# Substitutions in a minibinder against a cyclophilin-like domain

The starting design is a 66-residue minibinder that rests two helices against a cyclophilin TM1367-like domain-containing protein from Nitrososphaerota.

Target sequence: MLMRSLSRIPIRVEFERVGEYQGEFVRFYAPITVQQLLKLLPIEGAAARWDYAIYFQIDLRRGAEREVKQVKAGDILYWPPSQYLVIAYKDAIPPAQMVKVGRLKGDLSKLQNLRPGARVRITKLE

Starting binder: GKYRVKLWIDVKKYKYFAILADLYGREVKNDGDIIIAVMDFSEEDIEDAKYLIKDYGAKAEIKRLQ

The predicted pose of the binder on its target:
């Protein structure tokens, strides 16, 4: 029996042909945005890559609740301008309106090799 | 353990705290221009809660419970 925070919601993220990672959505980072992400679970899409992150479009329309000025490897973020869910594997300075929503654990360096269009699936870890 | 946080929140900013008040709230009073909320947070959560409170500019009093 694991004591669980009401605000740190464990998730599993599977990347096609790369593997599975554990992480969490964290309400404190953006309470309204995270609540809406939780309602969308399971979340999946076809990923593309920036220099520092993978991203894919999700069915969430919201403004930038709490903008961050820096992205760190392991961050899970929401980017309102294109409705992207973003998973960073390197540190970076993001574009404006980037909102942190969670964290992914483990060595994310393998995500640099994710093929264009690779499926990503996020589920609540029970 | 736990921390008890009393918050004085500008009514215009309460929307950013409403979900947390639903989850952690012990008491919420509307005092016109200010909403007064009492919320309990675990040791794991208190630092993230403090950071959010600071970012949204709410006044807070924090008390460690036994």

The target's F28, on a helix, is surrounded by binder residues L20 and Y24 from the first helix, F41 from the third strand, and D45, D48, A49 and L52 from the second helix. The binder's E44, D45 and D48 form salt bridges with target R8, while its D55 pairs with target R66.

Every structure here, like every gain, loss or neutral effect, is a computational estimate rather than a measurement. Each candidate is made from, and compared with, the parent sequence, meaning the best design so far.

## 1. Y24I+D48F

What happens when both binder helices trade a polar group for a hydrophobic one in Y24I+D48F?

Prediction: The pair is expected to hurt. In the parent sequence, Y24 hydrogen-bonds to target S7 and D48 pairs with target R8. Neither replacement side chain can make such bonds, which may be why the model cannot place this candidate reliably.

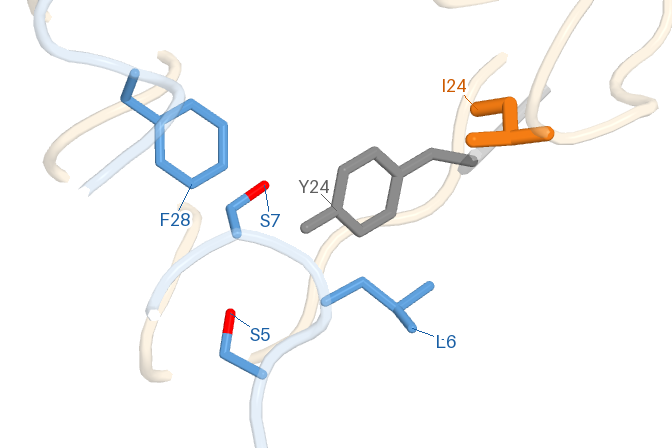
Y24I overlaid on the earlier pose near target S5, L6, S7 and F28, with the old side chain gray, the new one orange and target residues blue. Here and below, any dashes link polar atoms that lie close in one sampled model; the text goes by what most predictions agree on, which may be fewer bonds.

## 2. Y24K

How does the first helix respond to a lysine, Y24K?

Prediction: Predicted affinity falls sharply. The tyrosine lies against target L6, S7 and F28, whereas the lysine candidate has no dependable placement. A flexible, charged chain probably cannot reproduce the ring's packing and bonding.

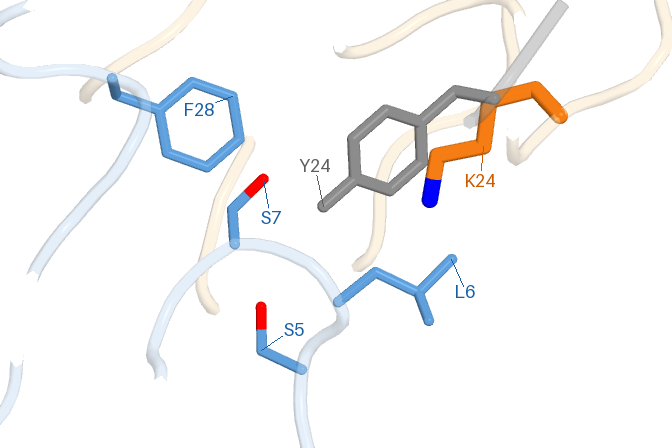
Y24K overlaid on the earlier pose, beside target S5, L6, S7 and F28.

## 3. Y51N

What does the smaller side chain of Y51N do in the second helix?

Prediction: This candidate is far superior by the score and becomes the parent sequence. Y51 only grazes target R66, while N51 hydrogen-bonds to it through the binder's backbone, and binder Y56 stops packing against it. Since the new bond uses the backbone, the side chain's effect may be indirect.

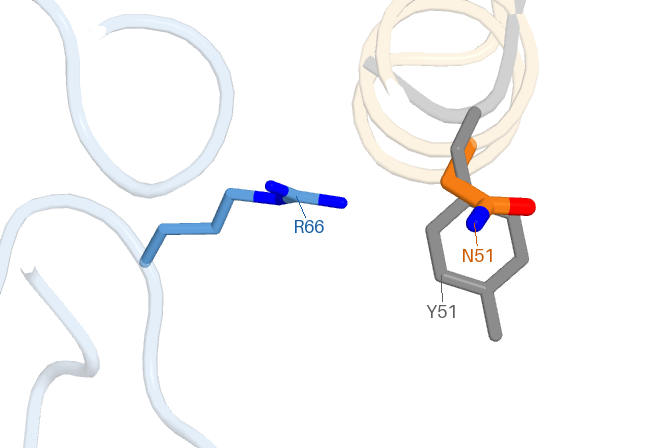
Y51N beside target R66.

## 4. L7I+F41L+S42P

What follows from the strand substitutions L7I+F41L+S42P?

Prediction: Together they are expected to help, and all are carried forward. Binder position 7 has no lasting target contact either way, L41 keeps the contact with target F28, and P42 adds packing against target M3 and S5. Binder L20 gains target R27 and P31, while Y24 trades some contact with target S7 for a hydrogen bond to the L6 backbone. No single substitution can be credited here.

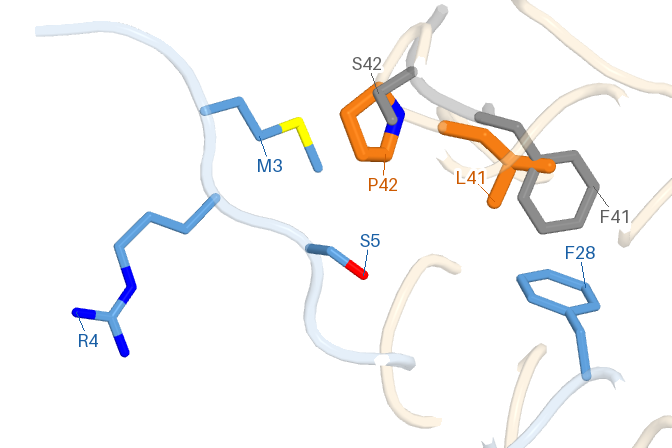
S42P and F41L with target M3, R4, S5 and F28.

## 5. A49Q+D55V

How does the second helix take A49Q+D55V?

Prediction: The candidate is much less likely to bind, by the model. Q49 still meets target F28 and V55 still meets target R66, but the salt bridge is gone, and binder Y24 and L52 lose F28. The missing charge, crowding by glutamine, or both could be responsible.

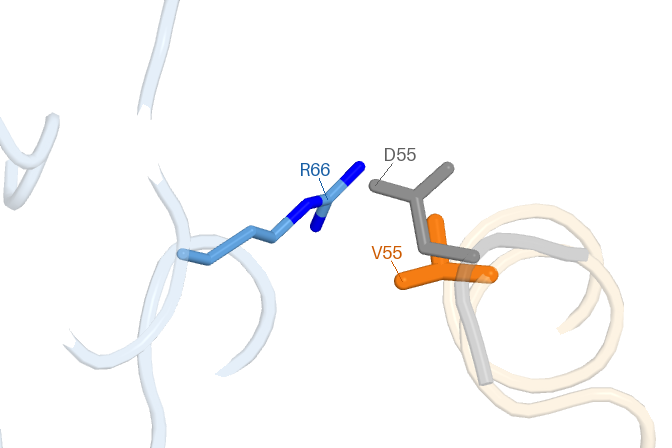
D55V beside target R66.

## 6. E44Y+D45K+D55Q

What if E44Y+D45K+D55Q replaces three acids in the second helix?

Prediction: The combination is predicted to be very harmful. In the parent sequence, E44 touches target S5, D45 bonds to target S5 and R8, and D55 pairs with target R66. No trustworthy complex emerges afterward, plausibly because a less acidic helix suits those arginines poorly.

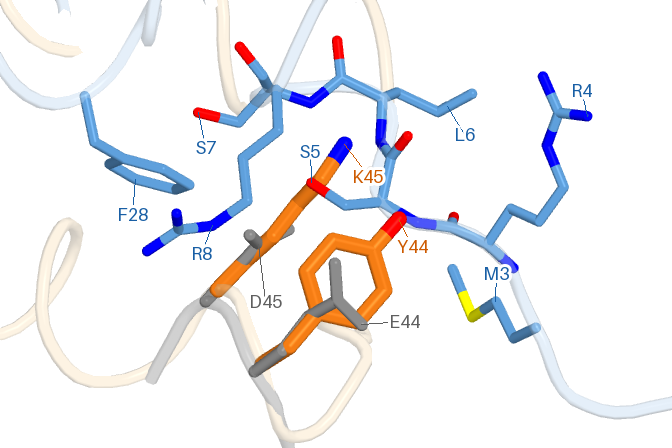
D45K and E44Y overlaid on the earlier pose, with target M3 through R8 and F28.

## 7. L20E

What is the effect of an acid in the first helix, L20E?

Prediction: Modelled affinity drops steeply. Leucine nestles against target R27, F28 and P31, but glutamate only brushes target Q35, and binder I19 and L23 lose contacts too. Burying a charge on this largely nonpolar patch is probably costly.

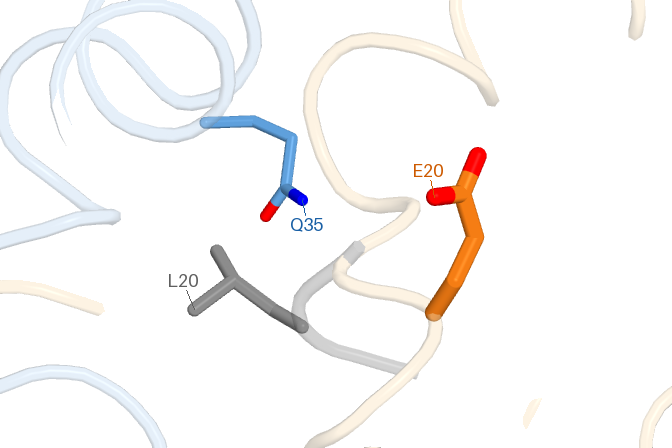
L20E near target Q35, with the old binder overlaid on the new pose.

## 8. K2V+L20I

How does K2V+L20I, in the first strand and first helix, compare?

Prediction: Predicted affinity rises, and both substitutions join the parent sequence. V2 touches target M3 as lysine does, and I20 keeps leucine's partners, target R27, F28 and P31. These unchanged contacts do not explain the gain.

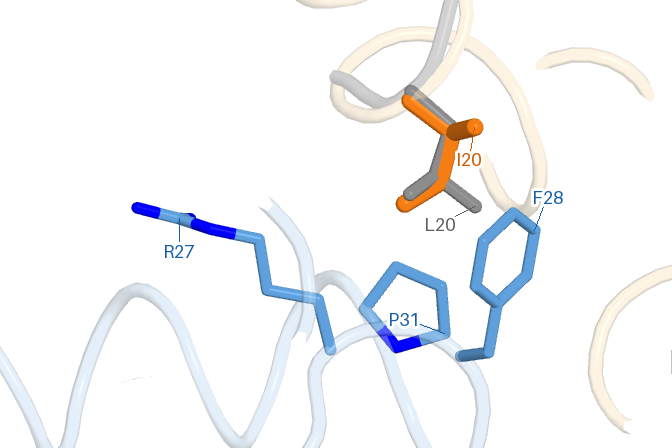
L20I with target R27, F28 and P31.

## 9. D45R+A49V+D55M

What comes of D45R+A49V+D55M along the second helix?

Prediction: The candidate is far inferior by the score. Beforehand, D45 hydrogen-bonds to target S5, A49 sits against target F28 and D55 pairs with target R66. Afterward, the binder's position is uncertain. Charge repulsion, lost bonds and extra bulk are all possible causes.

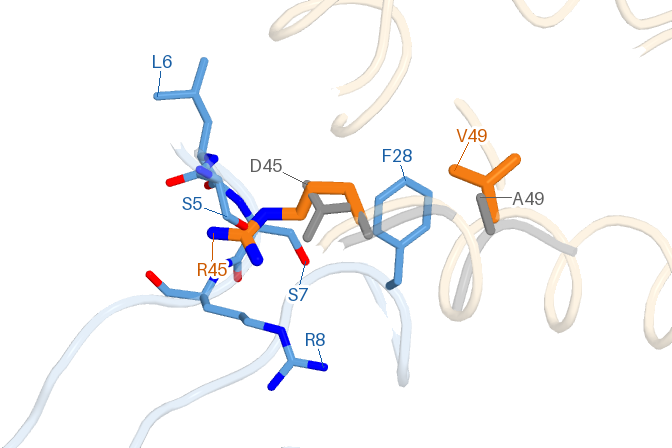
D45R and A49V overlaid on the earlier pose, with target S5 through R8 and F28.

## 10. I19W

What does a large aromatic ring, I19W, bring to the first helix?

Prediction: It is expected to hurt badly. Isoleucine contacts target I32 and Q35, whereas tryptophan reaches target S7, R27, F28 and P31. Binder I20 loses R27 and P31, and binder L23 loses R27, suggesting that the ring displaces its own neighbors.

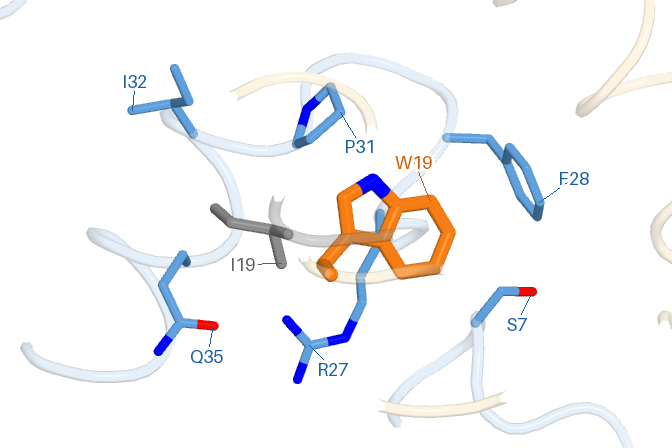
I19W with target S7, R27, F28, P31, I32 and Q35.

## 11. D48E+D55G+Y56L

How does the second helix fare with D48E+D55G+Y56L?

Prediction: Binding becomes much less likely, by the model. E48 stays against target F28 and Y29 but loses the salt bridge to target R8, despite keeping its charge. G55 and L56 give up the contacts with target E65 and R66, and glycine may also loosen the helix. These effects cannot be separated.

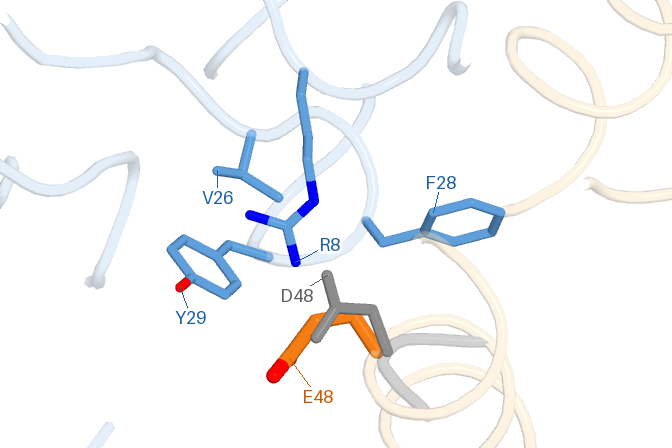
D48E with target R8, V26, F28 and Y29.

## 12. V11T

What about V11T, which swaps a methyl for a hydroxyl in the first helix?

Prediction: The substitution is predicted to be harmful. Neither residue contacts the target consistently, although binder P42 loses target R4. The contacts offer no direct explanation.

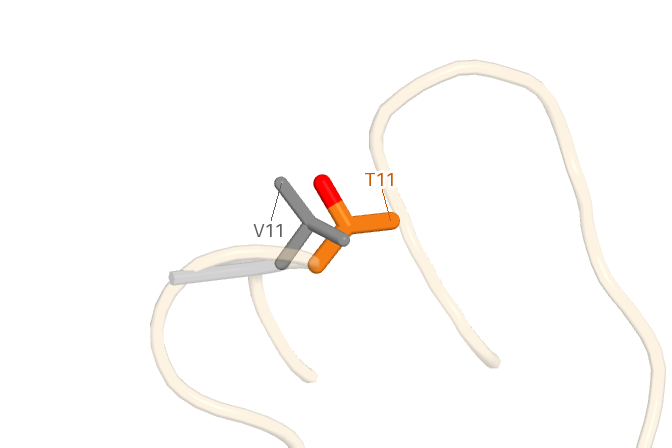
V11T, with no target residue near enough to draw.

## 13. D48N

What happens when D48N turns a second-helix acid into an amide?

Prediction: Computed affinity falls a long way. N48 keeps the packing against target F28 and Y29 but loses the salt bridge to target R8. Because the two side chains are similar in shape, that charge pairing is probably what matters.

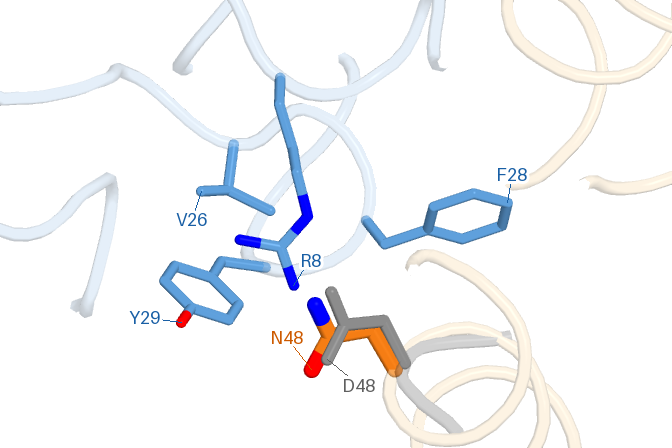
D48N with target R8, V26, F28 and Y29.

## 14. P42E

How does the third strand respond to P42E?

Prediction: This is expected to hurt greatly. Proline lies along target M3, R4 and S5, while glutamate retains only M3. Binder L23 and Y24 also lose contacts with this target loop, so the disturbance seems to spread.

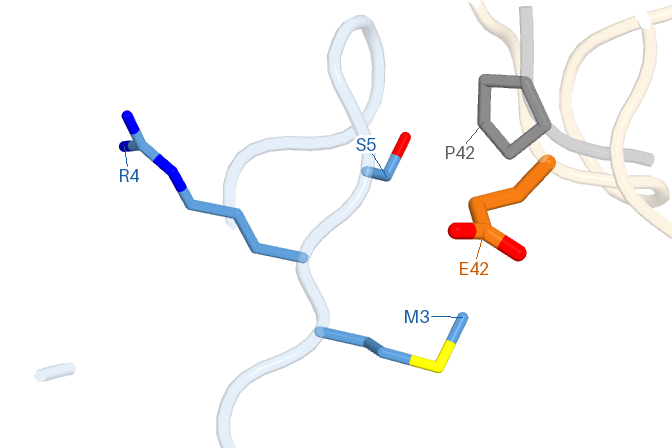
P42E beside target M3, R4 and S5.

## 15. P42S

What does restoring the starting residue, P42S, do?

Prediction: The result is far inferior by the score. Serine merely skims target M3 and S5, where proline packs against both and R4. This isolates proline's value in the current sequence, and with P42E it suggests that the rigid ring fits the target loop.

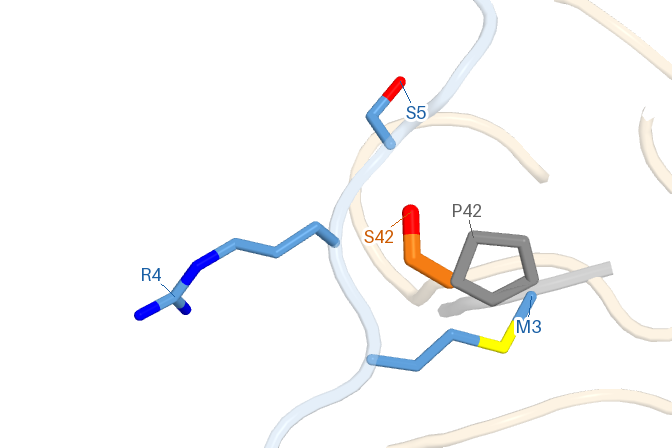
P42S beside target M3, R4 and S5.

## 16. R26A

What follows when R26A trims a side chain in a binder loop?

Prediction: The substitution is predicted to be helpful and is carried forward. Neither residue holds a persistent target contact, and binder Y24 loses target F28, so the contacts do not account for the gain. Less positive charge might suit this arginine-rich site.

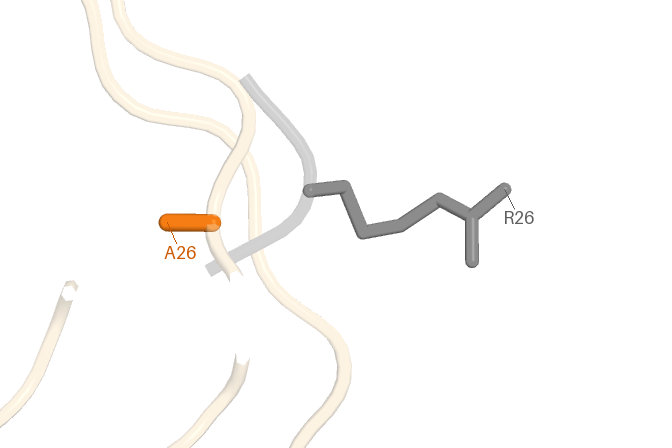
R26A, with no target residue near enough to draw.

## 17. D48F

How does D48F behave on its own?

Prediction: The candidate is far less likely to bind, by the model. F48 packs against target R8, V26, F28 and Y29, and binder E44 picks up a salt bridge to R8. Neither change apparently makes up for losing aspartate's own salt bridge, in keeping with D48N.

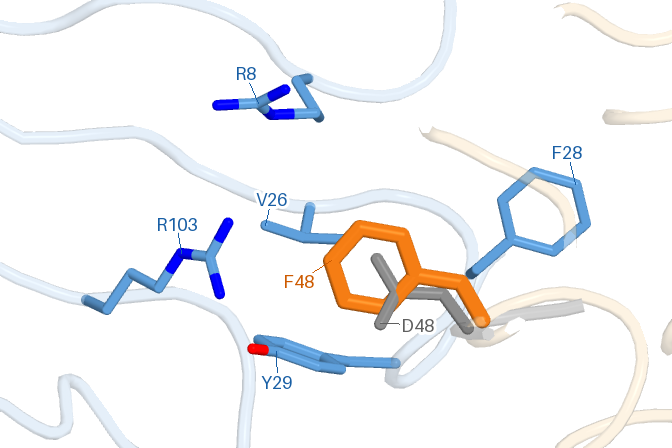
D48F with target R8, V26, F28, Y29 and R103.

## 18. I20Y+Y24G

What if I20Y+Y24G moves the tyrosine one turn along the first helix?

Prediction: Predicted affinity falls heavily. Y20 keeps isoleucine's partners and adds hydrogen bonds to the backbone of target R27 and F28. G24, however, hardly reaches target L6 and loses the bonds to the L6 and S7 backbone. That loss fits the Y24K result, though either substitution could contribute.

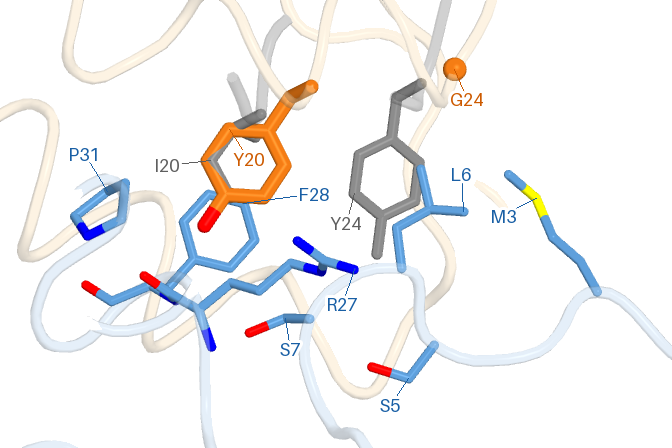
I20Y and Y24G with target M3, S5, L6, S7, R27, F28 and P31.

## What does this target want from a binder?

The best design is candidate 16, which carries K2V+L7I+L20I+R26A+F41L+S42P+Y51N and is far superior to the start by the score.

Final binder: GVYRVKIWIDVKKYKYFAIIADLYGAEVKNDGDIIIAVMDLPEEDIEDAKNLIKDYGAKAEIKRLQ

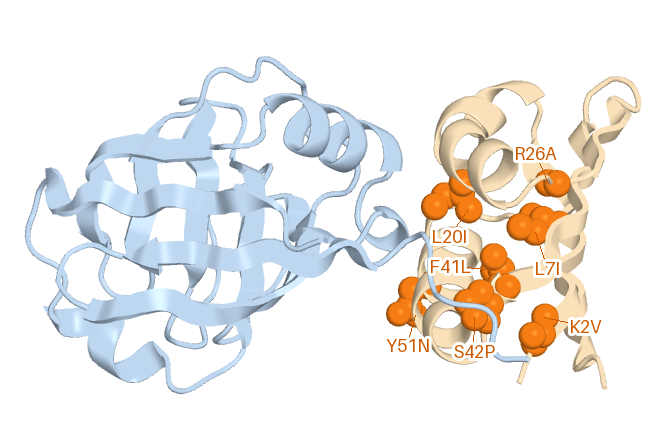
The final complex, with the target pale blue, the binder pale orange and side chains that differ from the start as orange spheres.

The predictions favor a nonpolar cradle around target F28, built from binder I20, L41, A49 and L52, with a modestly sized I19 alongside. Against the target loop from M3 to S7, they favor tyrosine at binder position 24 for packing and hydrogen bonds, and proline at 42.

They also favor aspartate at binder position 48, paired with target R8, and asparagine over tyrosine at 51. Binder D45 and D55, facing target S5 and R66 respectively, appear worth keeping, although they are only changed in combinations.

By these estimates, the things to avoid in the binder are an acid at 20, tryptophan at 19, threonine at 11, and replacing Y24, P42 or D48. New contacts tend not to pay when they cost an existing salt bridge or a neighbor's packing.